# Fitting a nanobody to a Sutterella KTSC domain protein

A phenylalanine in the last helix of the target, a KTSC domain-containing protein from Sutterella, sits in a cradle of nanobody side chains. We start from this arrangement and make replacements in the best design so far, called the template. All structures and outcomes here come from computation, and none has been checked in the laboratory.

Target: MNRKPIHRGGILSAGYDPTRRWLDVEFDTHRVLRCENVGPEAASSFLRSASPFGYWKDEIEENYVVREISRAESEKERPIEKKGVDALKALFGE

Starting nanobody: QVQLVESGGRLVQTGGSLRLSCAASGDTFGLVYEGWFRQAPGKEREFVAAISVIYDETYYADSVAGRFTISRDNAKNTVALQMNSLKPEDTAIYYCAAVLVSDDGDYENYWGQGTQVTVSS

Backbone model:
């Protein structure tokens, strides 16, 4: 998945896969944690948070299944992430 | 079901500006993209702009890049298209569209009825 840079509160980056409902969080220890069954609204709230580590501790870590994955596993691209606008148009049925 | 209602389409002069708005209502859980498409008479519908709801990342067709700006008001569940430096070639019906992810992890898409934009010489 494509992770967005954060660089705040000990978090380097995070990304969300809406079809698999995975939220991946990369920490400054270089560990990547995958949170499973995360809905789009919770992922959006985390990604928009001014205090992402606080949100993680309070809302994510306790409420979702979390497992450690390799950076390579997290960075595997999906077809839409590889193709940009053309793949995006296909999601709209175009 | 999601319902999309566009507004703001009208007649403007070349070089003018116009702001389109789209309100989403109904079951918007799973909303991941919103965008604008347009169709001129006798032409295929074409992509104009989209925004990722999750990341607030924007995407533009080459023909409108630098002139059009897509934005989203998450509190109102609305998306807007600011159109500047309008040209006669921008004349079209503009459609709001949305992409959702179902509970089963499948993408679904929904479309508005469109709003007419006419740019006079």
């Amino acid at each position: 998945m494509n992770r967005k840079p954060i660089h705040r509160g000990g978090i380097l980056s995070a990304g969300y896969d809406p079809t698999r409902r995975w939220l991946d969080v990369e920490f400054d220890t270089h560990r990547v944690l995958r949170c499973e069954n995360v809905g789009p609204e919770a992922a959006s709230s985390f990604l928009r948070s001014a205090s992402p580590f606080g949100y993680w501790k309070d809302e994510i870590e306790e409420n979702y299944v979390v497992r450690e994955i390799s950076r390579a596993e997290s960075e595997k691209e999906r077809p839409i992430e590889k193709k940009g606008v053309d793949a995006l148009k296909a999601l709209f049925g175009e | 079901q999601v319902q999309l209602v566009e507004s703001g389409g009208r007649l403007v002069q070349t070089g003018g500006s116009l702001r389109l708005s789209c309100a989403a209502s109904g079951d918007t859980f799973g909303l991941v993209y919103e965008g604008w498409f347009r169709q001129a008479p006798g032409k295929e519908r074409e992509f104009v702009a989209a925004i990722s709801v999750i990341y607030d990342e924007t995407y533009y067709a080459d023909s409108v890049a630098g002139r059009f700006t897509i934005s989203r008001d998450n509190a109102k569940n609305t998306v807007a298209l600011q159109m500047n430096s309008l040209k006669p070639e921008d004349t079209a019906i503009y459609y709001c569209a949305a992409v959702l992810v179902s509970d089963d992890g499948d993408y679904e898409n929904y479309w508005g009825q469109g709003t007419q934009v006419t740019v006079s010489s």

Numbering runs sequentially along each chain, without an antibody scheme. The phenylalanine is target F92, surrounded by binder Y33, F37, A50, A97, V99, N109 and W111. Elsewhere, the binder's loops reach target P18, P40 and several charged residues.

## Design 1: S52->D

S52->D: essentially no change in predicted binding. Neither serine nor aspartate at this CDR2 position keeps a steady contact with the target, so the new charge has no obvious partner. The template keeps its serine.

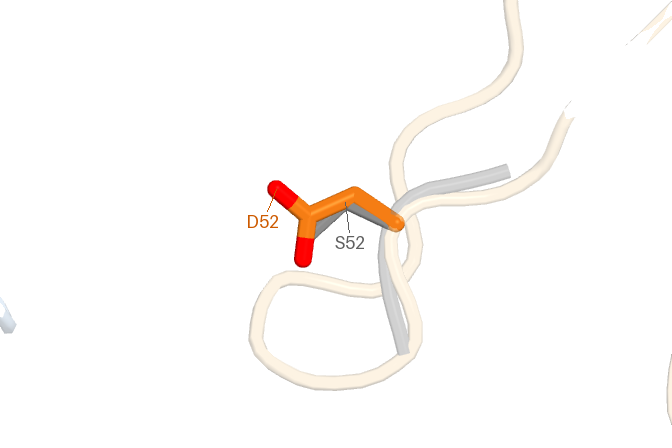
S52->D, with the old side chain in gray and the new in orange; target residues, blue in these close-ups, are too distant to appear. Only one of the repeated predictions is pictured each time, with dashes for its possible hydrogen bonds; only those that persist from model to model count as bonds in the text.

## Design 2: Y107->F

Due to Y107->F, the predicted interaction is severely undermined. In CDR3, Y107 rests against target T19 and L91, but the variant cannot be placed reliably on the target. Phenylalanine keeps the ring and drops only the hydroxyl, so the old contacts do not explain the loss. The template stands.

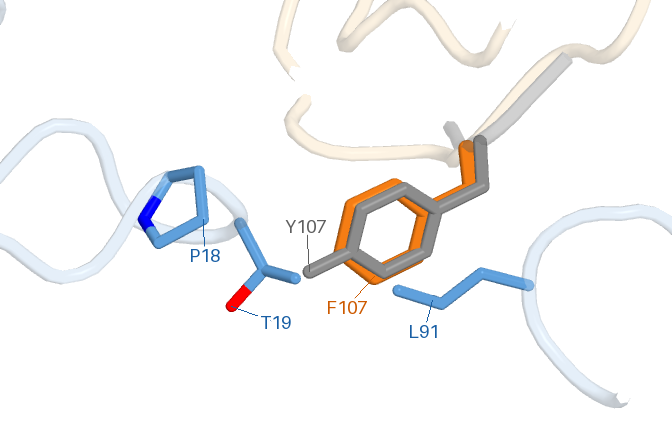
Y107->F beside target P18, T19 and L91.

## Design 3: S102->W

Once S102->W is introduced, the nanobody is predicted to become a far weaker binder. S102 hydrogen-bonds to target R21 through its backbone, whereas the variant has no dependable bound structure. A bulky indole may disturb the shape of CDR3 that presents this backbone. Serine stays.

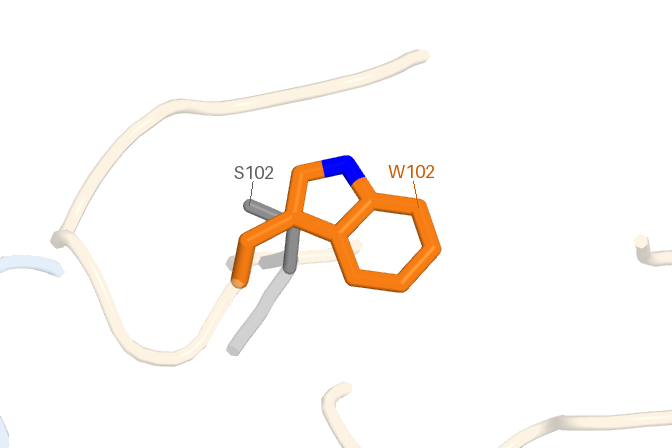
S102->W, with no target residue near enough to show.

## Design 4: Y107->W

One would expect the Y107->W variant to bind the target much more weakly than the template. Tyrosine's packing against target T19 and L91 gives way to an uncertain binding mode. The larger double ring may fit this spot poorly, and it is not kept.

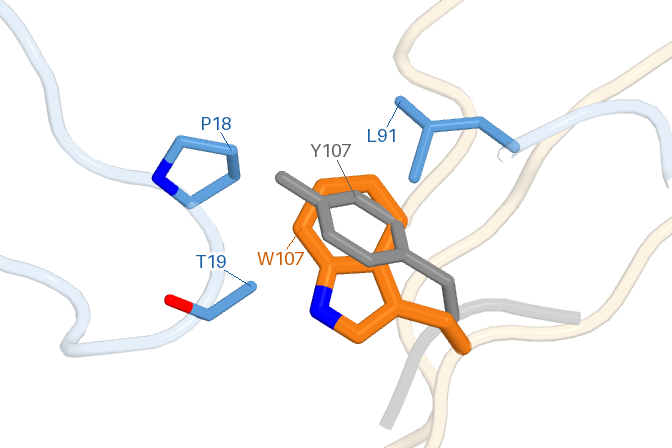
Y107->W, overlaid on the template's pose, near target P18, T19 and L91.

## Design 5: V32->I, A98->L and Y107->R

For the variant with V32->I, A98->L and Y107->R, the modelled interface binds far worse. In the template, V32 of CDR1 meets target P18, A98 grazes F92, and Y107 covers T19 and L91. No credible complex emerges afterward. Extra bulk or a charge beside a leucine could be responsible, but the effects cannot be separated. All are discarded.

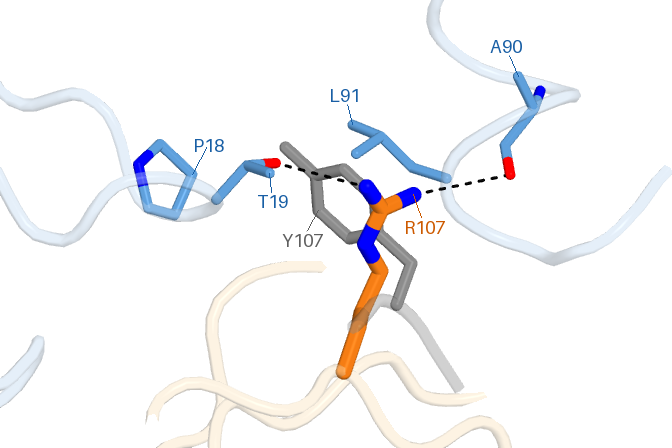
Y107->R near target P18, T19, A90 and L91.

## Design 6: T28->S, Y55->V and S102->N

With T28->S, Y55->V and S102->N, predicted binding comes out far weaker than for the template. T28 only brushes target E41, and S102 bonds to R21. Y55 of CDR2 lies against target K4 and L47 and hydrogen-bonds to the Y16 backbone. Valine may be too short to reach this surface, though the variant's placement is uncertain and no replacement is isolated. We keep the template.

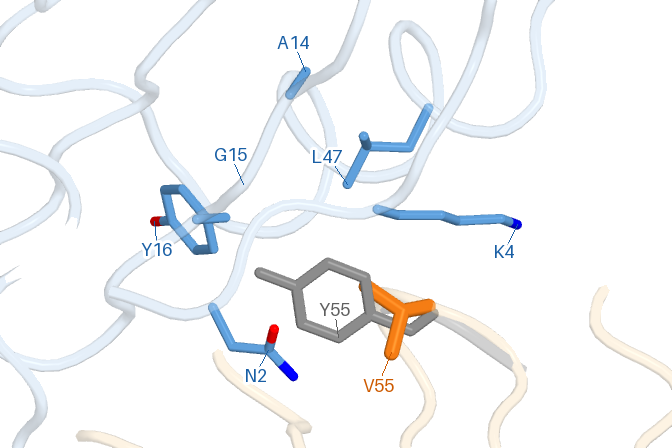
Y55->V, overlaid on the template's pose, near target K4, Y16 and L47.

## Design 7: N109->E

N109->E: a much worse binder, by prediction. N109 of CDR3 touches target F92 and hydrogen-bonds to the L91 backbone, while the variant finds no convincing position. Glutamate cannot donate a hydrogen bond to a backbone carbonyl, and it brings negative charge toward target E94, either of which could explain the loss. Asparagine remains.

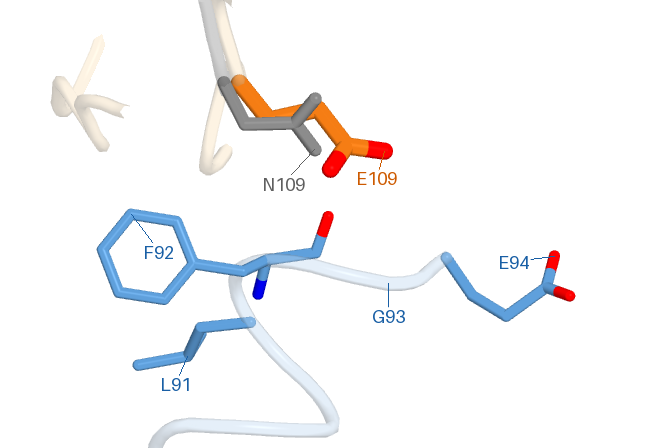
N109->E beside target L91, F92, G93 and E94.

## Design 8: F29->S, Y55->M and Y107->F

Due to F29->S, Y55->M and Y107->F together, the predicted interaction is reinforced. S29 in CDR1 still touches target E41, now with a small polar side chain. Flexible M55 gives up tyrosine's contacts with Y16 and L47 and lies along target R3, K4 and G15. F107 keeps T19 and L91 and adds P18.

The wider interface shifts too. Binder V32 gains P40, Y33 gains P18 and I54 gains S44. Meanwhile, binder D56 loses its salt bridge to R48, V101 leaves P18, and W111 loses its hydrogen bond to the F92 backbone. No single replacement can take the credit, but Y107->F, so costly alone, is evidently acceptable in this company. This design becomes the template.

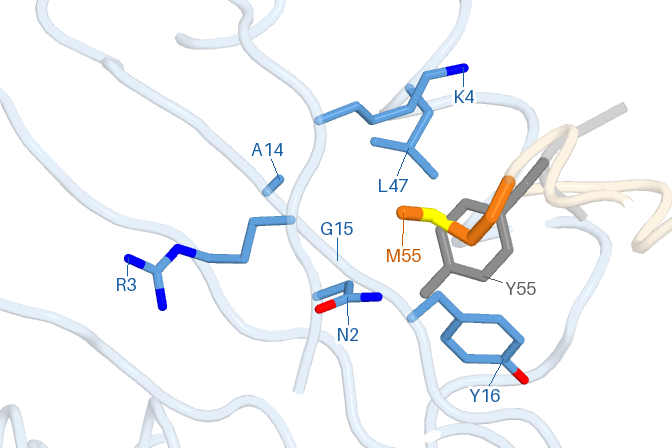
Y55->M among target R3, K4, G15, Y16 and L47.

## Design 9: S52->D

Once S52->D is introduced into the new template, the nanobody is predicted to become a tighter binder. Position 52 still has no lasting target contact. However, binder I54 picks up A43, V101 picks up P40, and E57 is no longer close to the like-charged target E81. The benefit is probably indirect, perhaps through the set of CDR2. A previously neutral replacement is now carried forward.

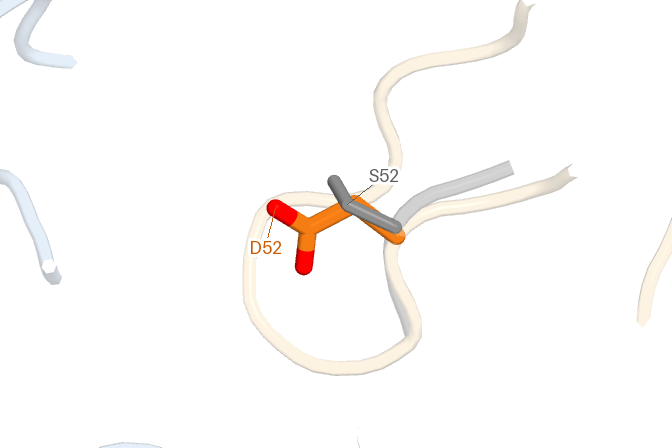
S52->D, with no target residue within drawing range.

## Design 10: D103->V

One would expect the D103->V variant to bind about as tightly as the template. Aspartate and valine alike only skim target R21, which suggests that this CDR3 side chain contributes little despite the nearby positive charge. The template keeps D103.

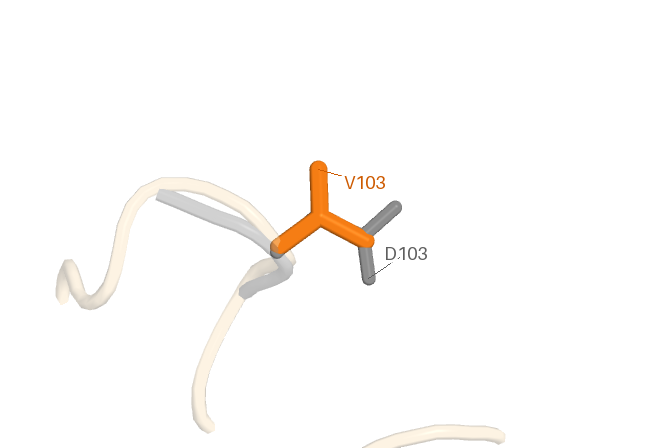
D103->V, with no target residue close enough to appear.

## Design 11: Y33->V, E34->F and Y59->M

For the variant with Y33->V, E34->F and Y59->M, the modelled interface binds far worse. Y33 of CDR1 spans target P18, I80, L88, L91 and F92, whereas valine reaches only F92. Position 34 barely meets F92 either way, and M59 in CDR2 keeps L88 but loses I80. A new salt bridge from binder D52 to R78 comes with like-charge encounters elsewhere. Lost hydrophobic coverage is the likeliest cause, and the design is dropped.

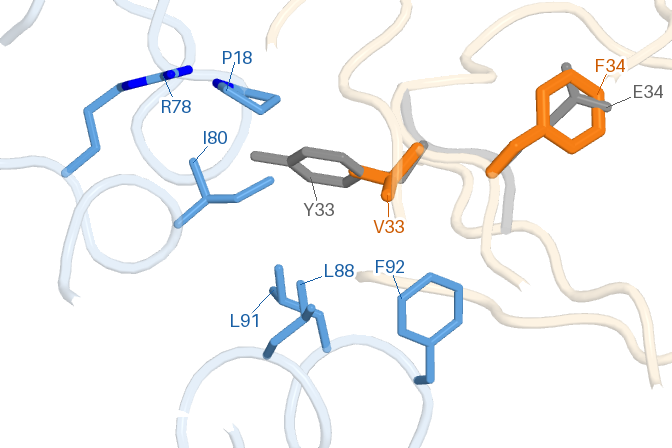
Y33->V and E34->F near target P18, I80, L88, L91 and F92.

## Design 12: Y33->A, I54->L and D103->N

With Y33->A, I54->L and D103->N, predicted binding comes out far below the template's, and the complex is poorly defined. Alanine removes the broadly engaged ring of Y33. Leucine reshapes a side chain that sits against target Y16, P40, A43 and S44, while D103 was only marginally in contact. The missing ring is a plausible, unproven cause. None is retained.

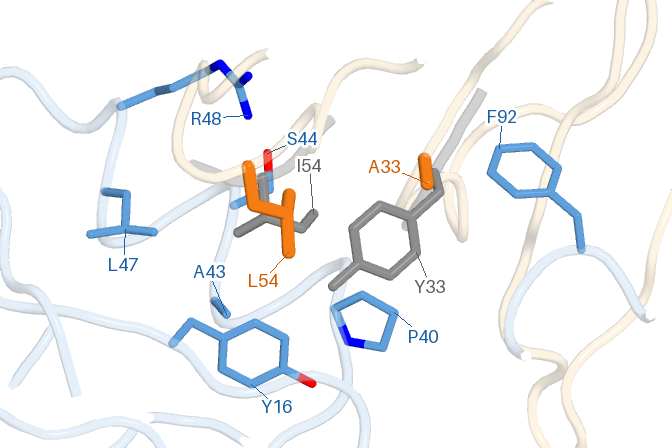
I54->L and Y33->A near target Y16, P40, A43, S44 and F92.

## Design 13: Y33->V, D56->Q and A98->Y

Y33->V, D56->Q and A98->Y: a much worse predicted binder. V33 again holds only target F92. Neutral Q56 forfeits the salt bridge that D56 now makes with target K4, and Y98 touches F92 as faintly as alanine does. Binder F37 gains K89 and D52 pairs with R78, but M55 loses R3. Every design that shrinks Y33 fares badly, implicating its ring, though always alongside other replacements. The template stands.

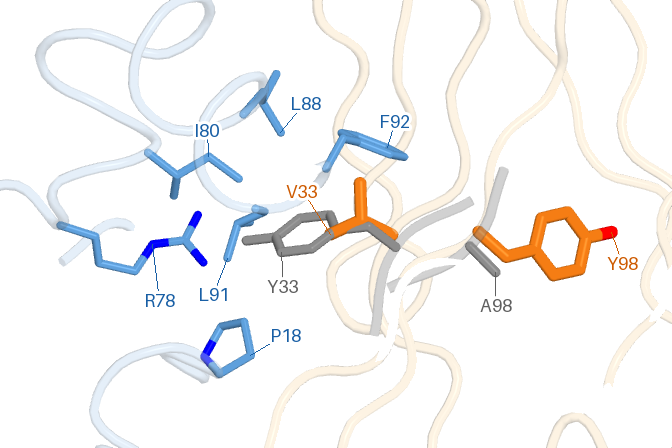
Y33->V and A98->Y near target P18, I80, L88, L91 and F92.

## Design 14: V101->Q

Due to V101->Q, the modelled interaction is reinforced. Valine at this CDR3 position meets only target P40. Glutamine preserves that contact, lies against R21, and hydrogen-bonds to both R21 and the P18 backbone. Its longer reach and amide tip seem well suited to this partly polar patch. Binder E57 also gains a hydrogen bond to N2, although it approaches E81 again. This is the new template.

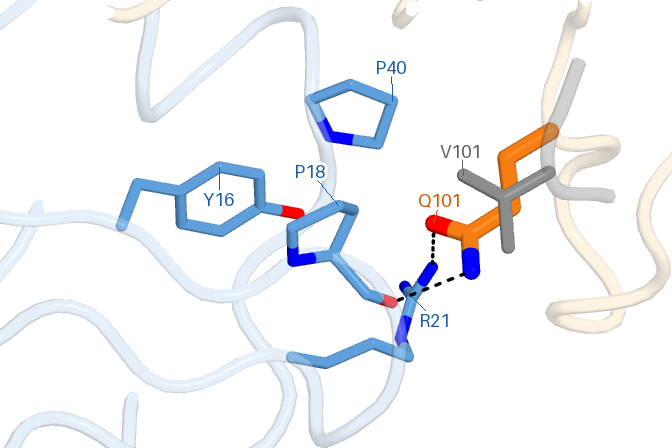
V101->Q among target Y16, P18, R21 and P40.

## Design 15: L31->V, Y59->D and A97->V

Once L31->V, Y59->D and A97->V are introduced, the nanobody is predicted to become a far weaker binder. Position 31 loses its slight touch on target P40. D59 abandons I80 and L88 for V85 and a salt bridge to K89, but sits near the negative D86. V97 stays against F92, while binder Y33 loses I80, L91 and F92. The hydrophobic center appears disrupted, and all three are discarded.

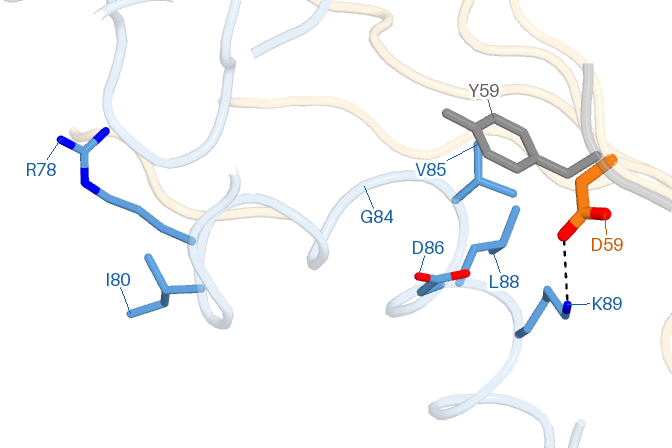
Y59->D near target I80, V85, D86, L88 and K89.

## Design 16: V32->G

One would expect the V32->G variant to bind much more weakly than the template. Valine nestles against target P18 and P40, and glycine holds neither. Removing that nonpolar side chain, and perhaps loosening CDR1, seems to outweigh a regained backbone hydrogen bond from binder G30 to E41. Valine stays.

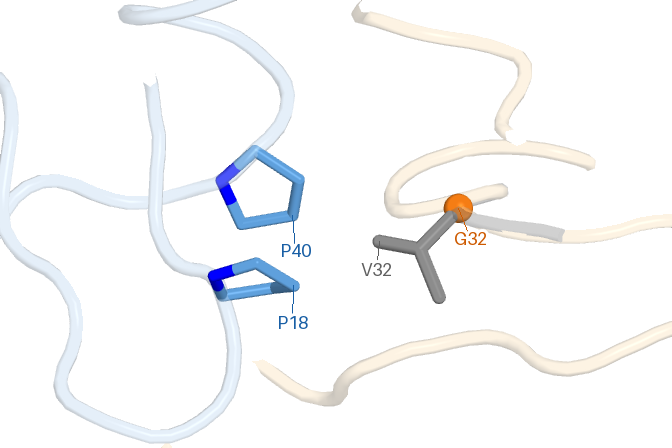
V32->G beside target P18 and P40.

## Design 17: V53->A, Y59->F and F107->M

For the variant with V53->A, Y59->F and F107->M, the modelled interface binds much as before. A53 preserves the backbone hydrogen bond to target R48, and F59 still covers I80 and L88, suggesting that the hydroxyl is dispensable. M107 retains only P18. Binder D56 gains a salt bridge to R48, while the hydrogen bonds from E57 to N2 and N109 to L91 disappear. Gains and losses may cancel, and the template is unchanged.

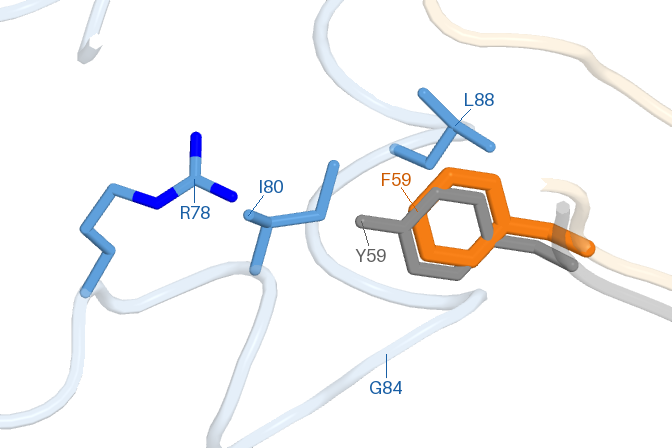
Y59->F near target R78, I80, G84 and L88.

## Design 18: I54->L

With I54->L, predicted binding comes out weaker than for the template. Leucine keeps target Y16, A43 and S44, exchanges P40 for L47, and adds a backbone hydrogen bond to K4. Binder E57 settles against N2, while D103 comes near the like-charged E41. Isoleucine's branching may fit better beside P40, so even an isomer is no safe substitute. I54 stays.

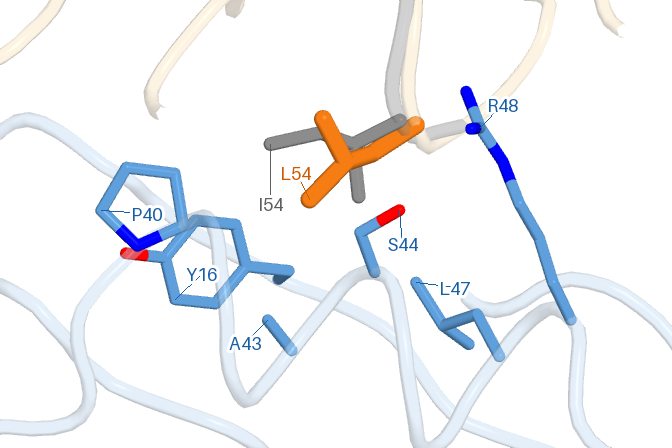
I54->L among target Y16, P40, A43, S44 and L47.

## Design 19: A97->V

A97->V: a far worse binder in the predictions. Both side chains, at the base of CDR3, touch target F92, so the contacts alone offer no explanation. Valine's extra methyl groups may crowd the cradle around that ring, which could also have contributed in design 15. Alanine stays.

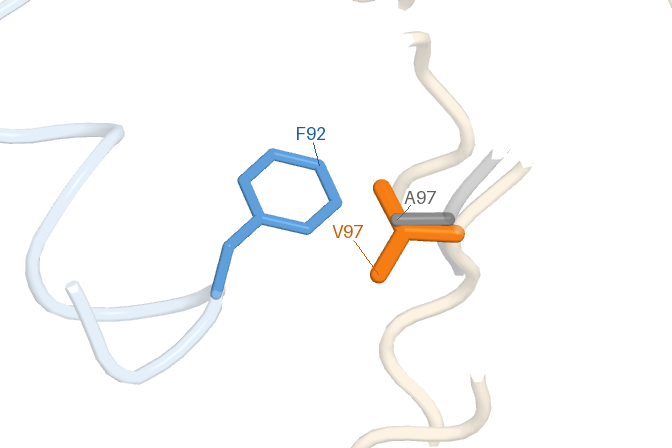
A97->V beside target F92.

## What the predictions favor

The best design is design 14, which carries F29->S, S52->D, Y55->M, V101->Q and Y107->F. Its interface is modelled with confidence, and it is predicted to bind far better than the starting nanobody.

Final nanobody: QVQLVESGGRLVQTGGSLRLSCAASGDTSGLVYEGWFRQAPGKEREFVAAIDVIMDETYYADSVAGRFTISRDNAKNTVALQMNSLKPEDTAIYYCAAVLQSDDGDFENYWGQGTQVTVSS

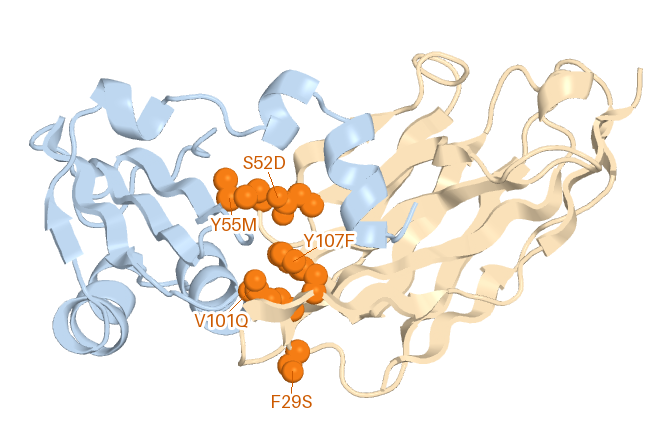
The final complex, with the target in pale blue, the binder in pale orange and the replaced side chains as orange spheres.

The predictions favor close hydrophobic coverage of target I80, L88, L91 and F92. That means a large ring at binder position 33, an aromatic at 59, a small alanine at 97 and a neutral hydrogen-bond donor at 109, supported by F37, F47, V99 and W111. Around target P18 and P40, they favor valine at binder position 32, isoleucine at 54 and glutamine at 101, whose amide also reaches R21.

At the rim, the favored design pairs binder R45 with target E94, D56 with K4 and E57 with R78. S29, M55 and F107 help as a set, and the benefit of D52 depends on the surrounding sequence. The changes to avoid are shrinking 32 or 33, enlarging 97, placing tryptophan at 102 or 107, and putting an acid at 109 or, probably, 59. In these models, a new salt bridge does not make up for lost hydrophobic packing.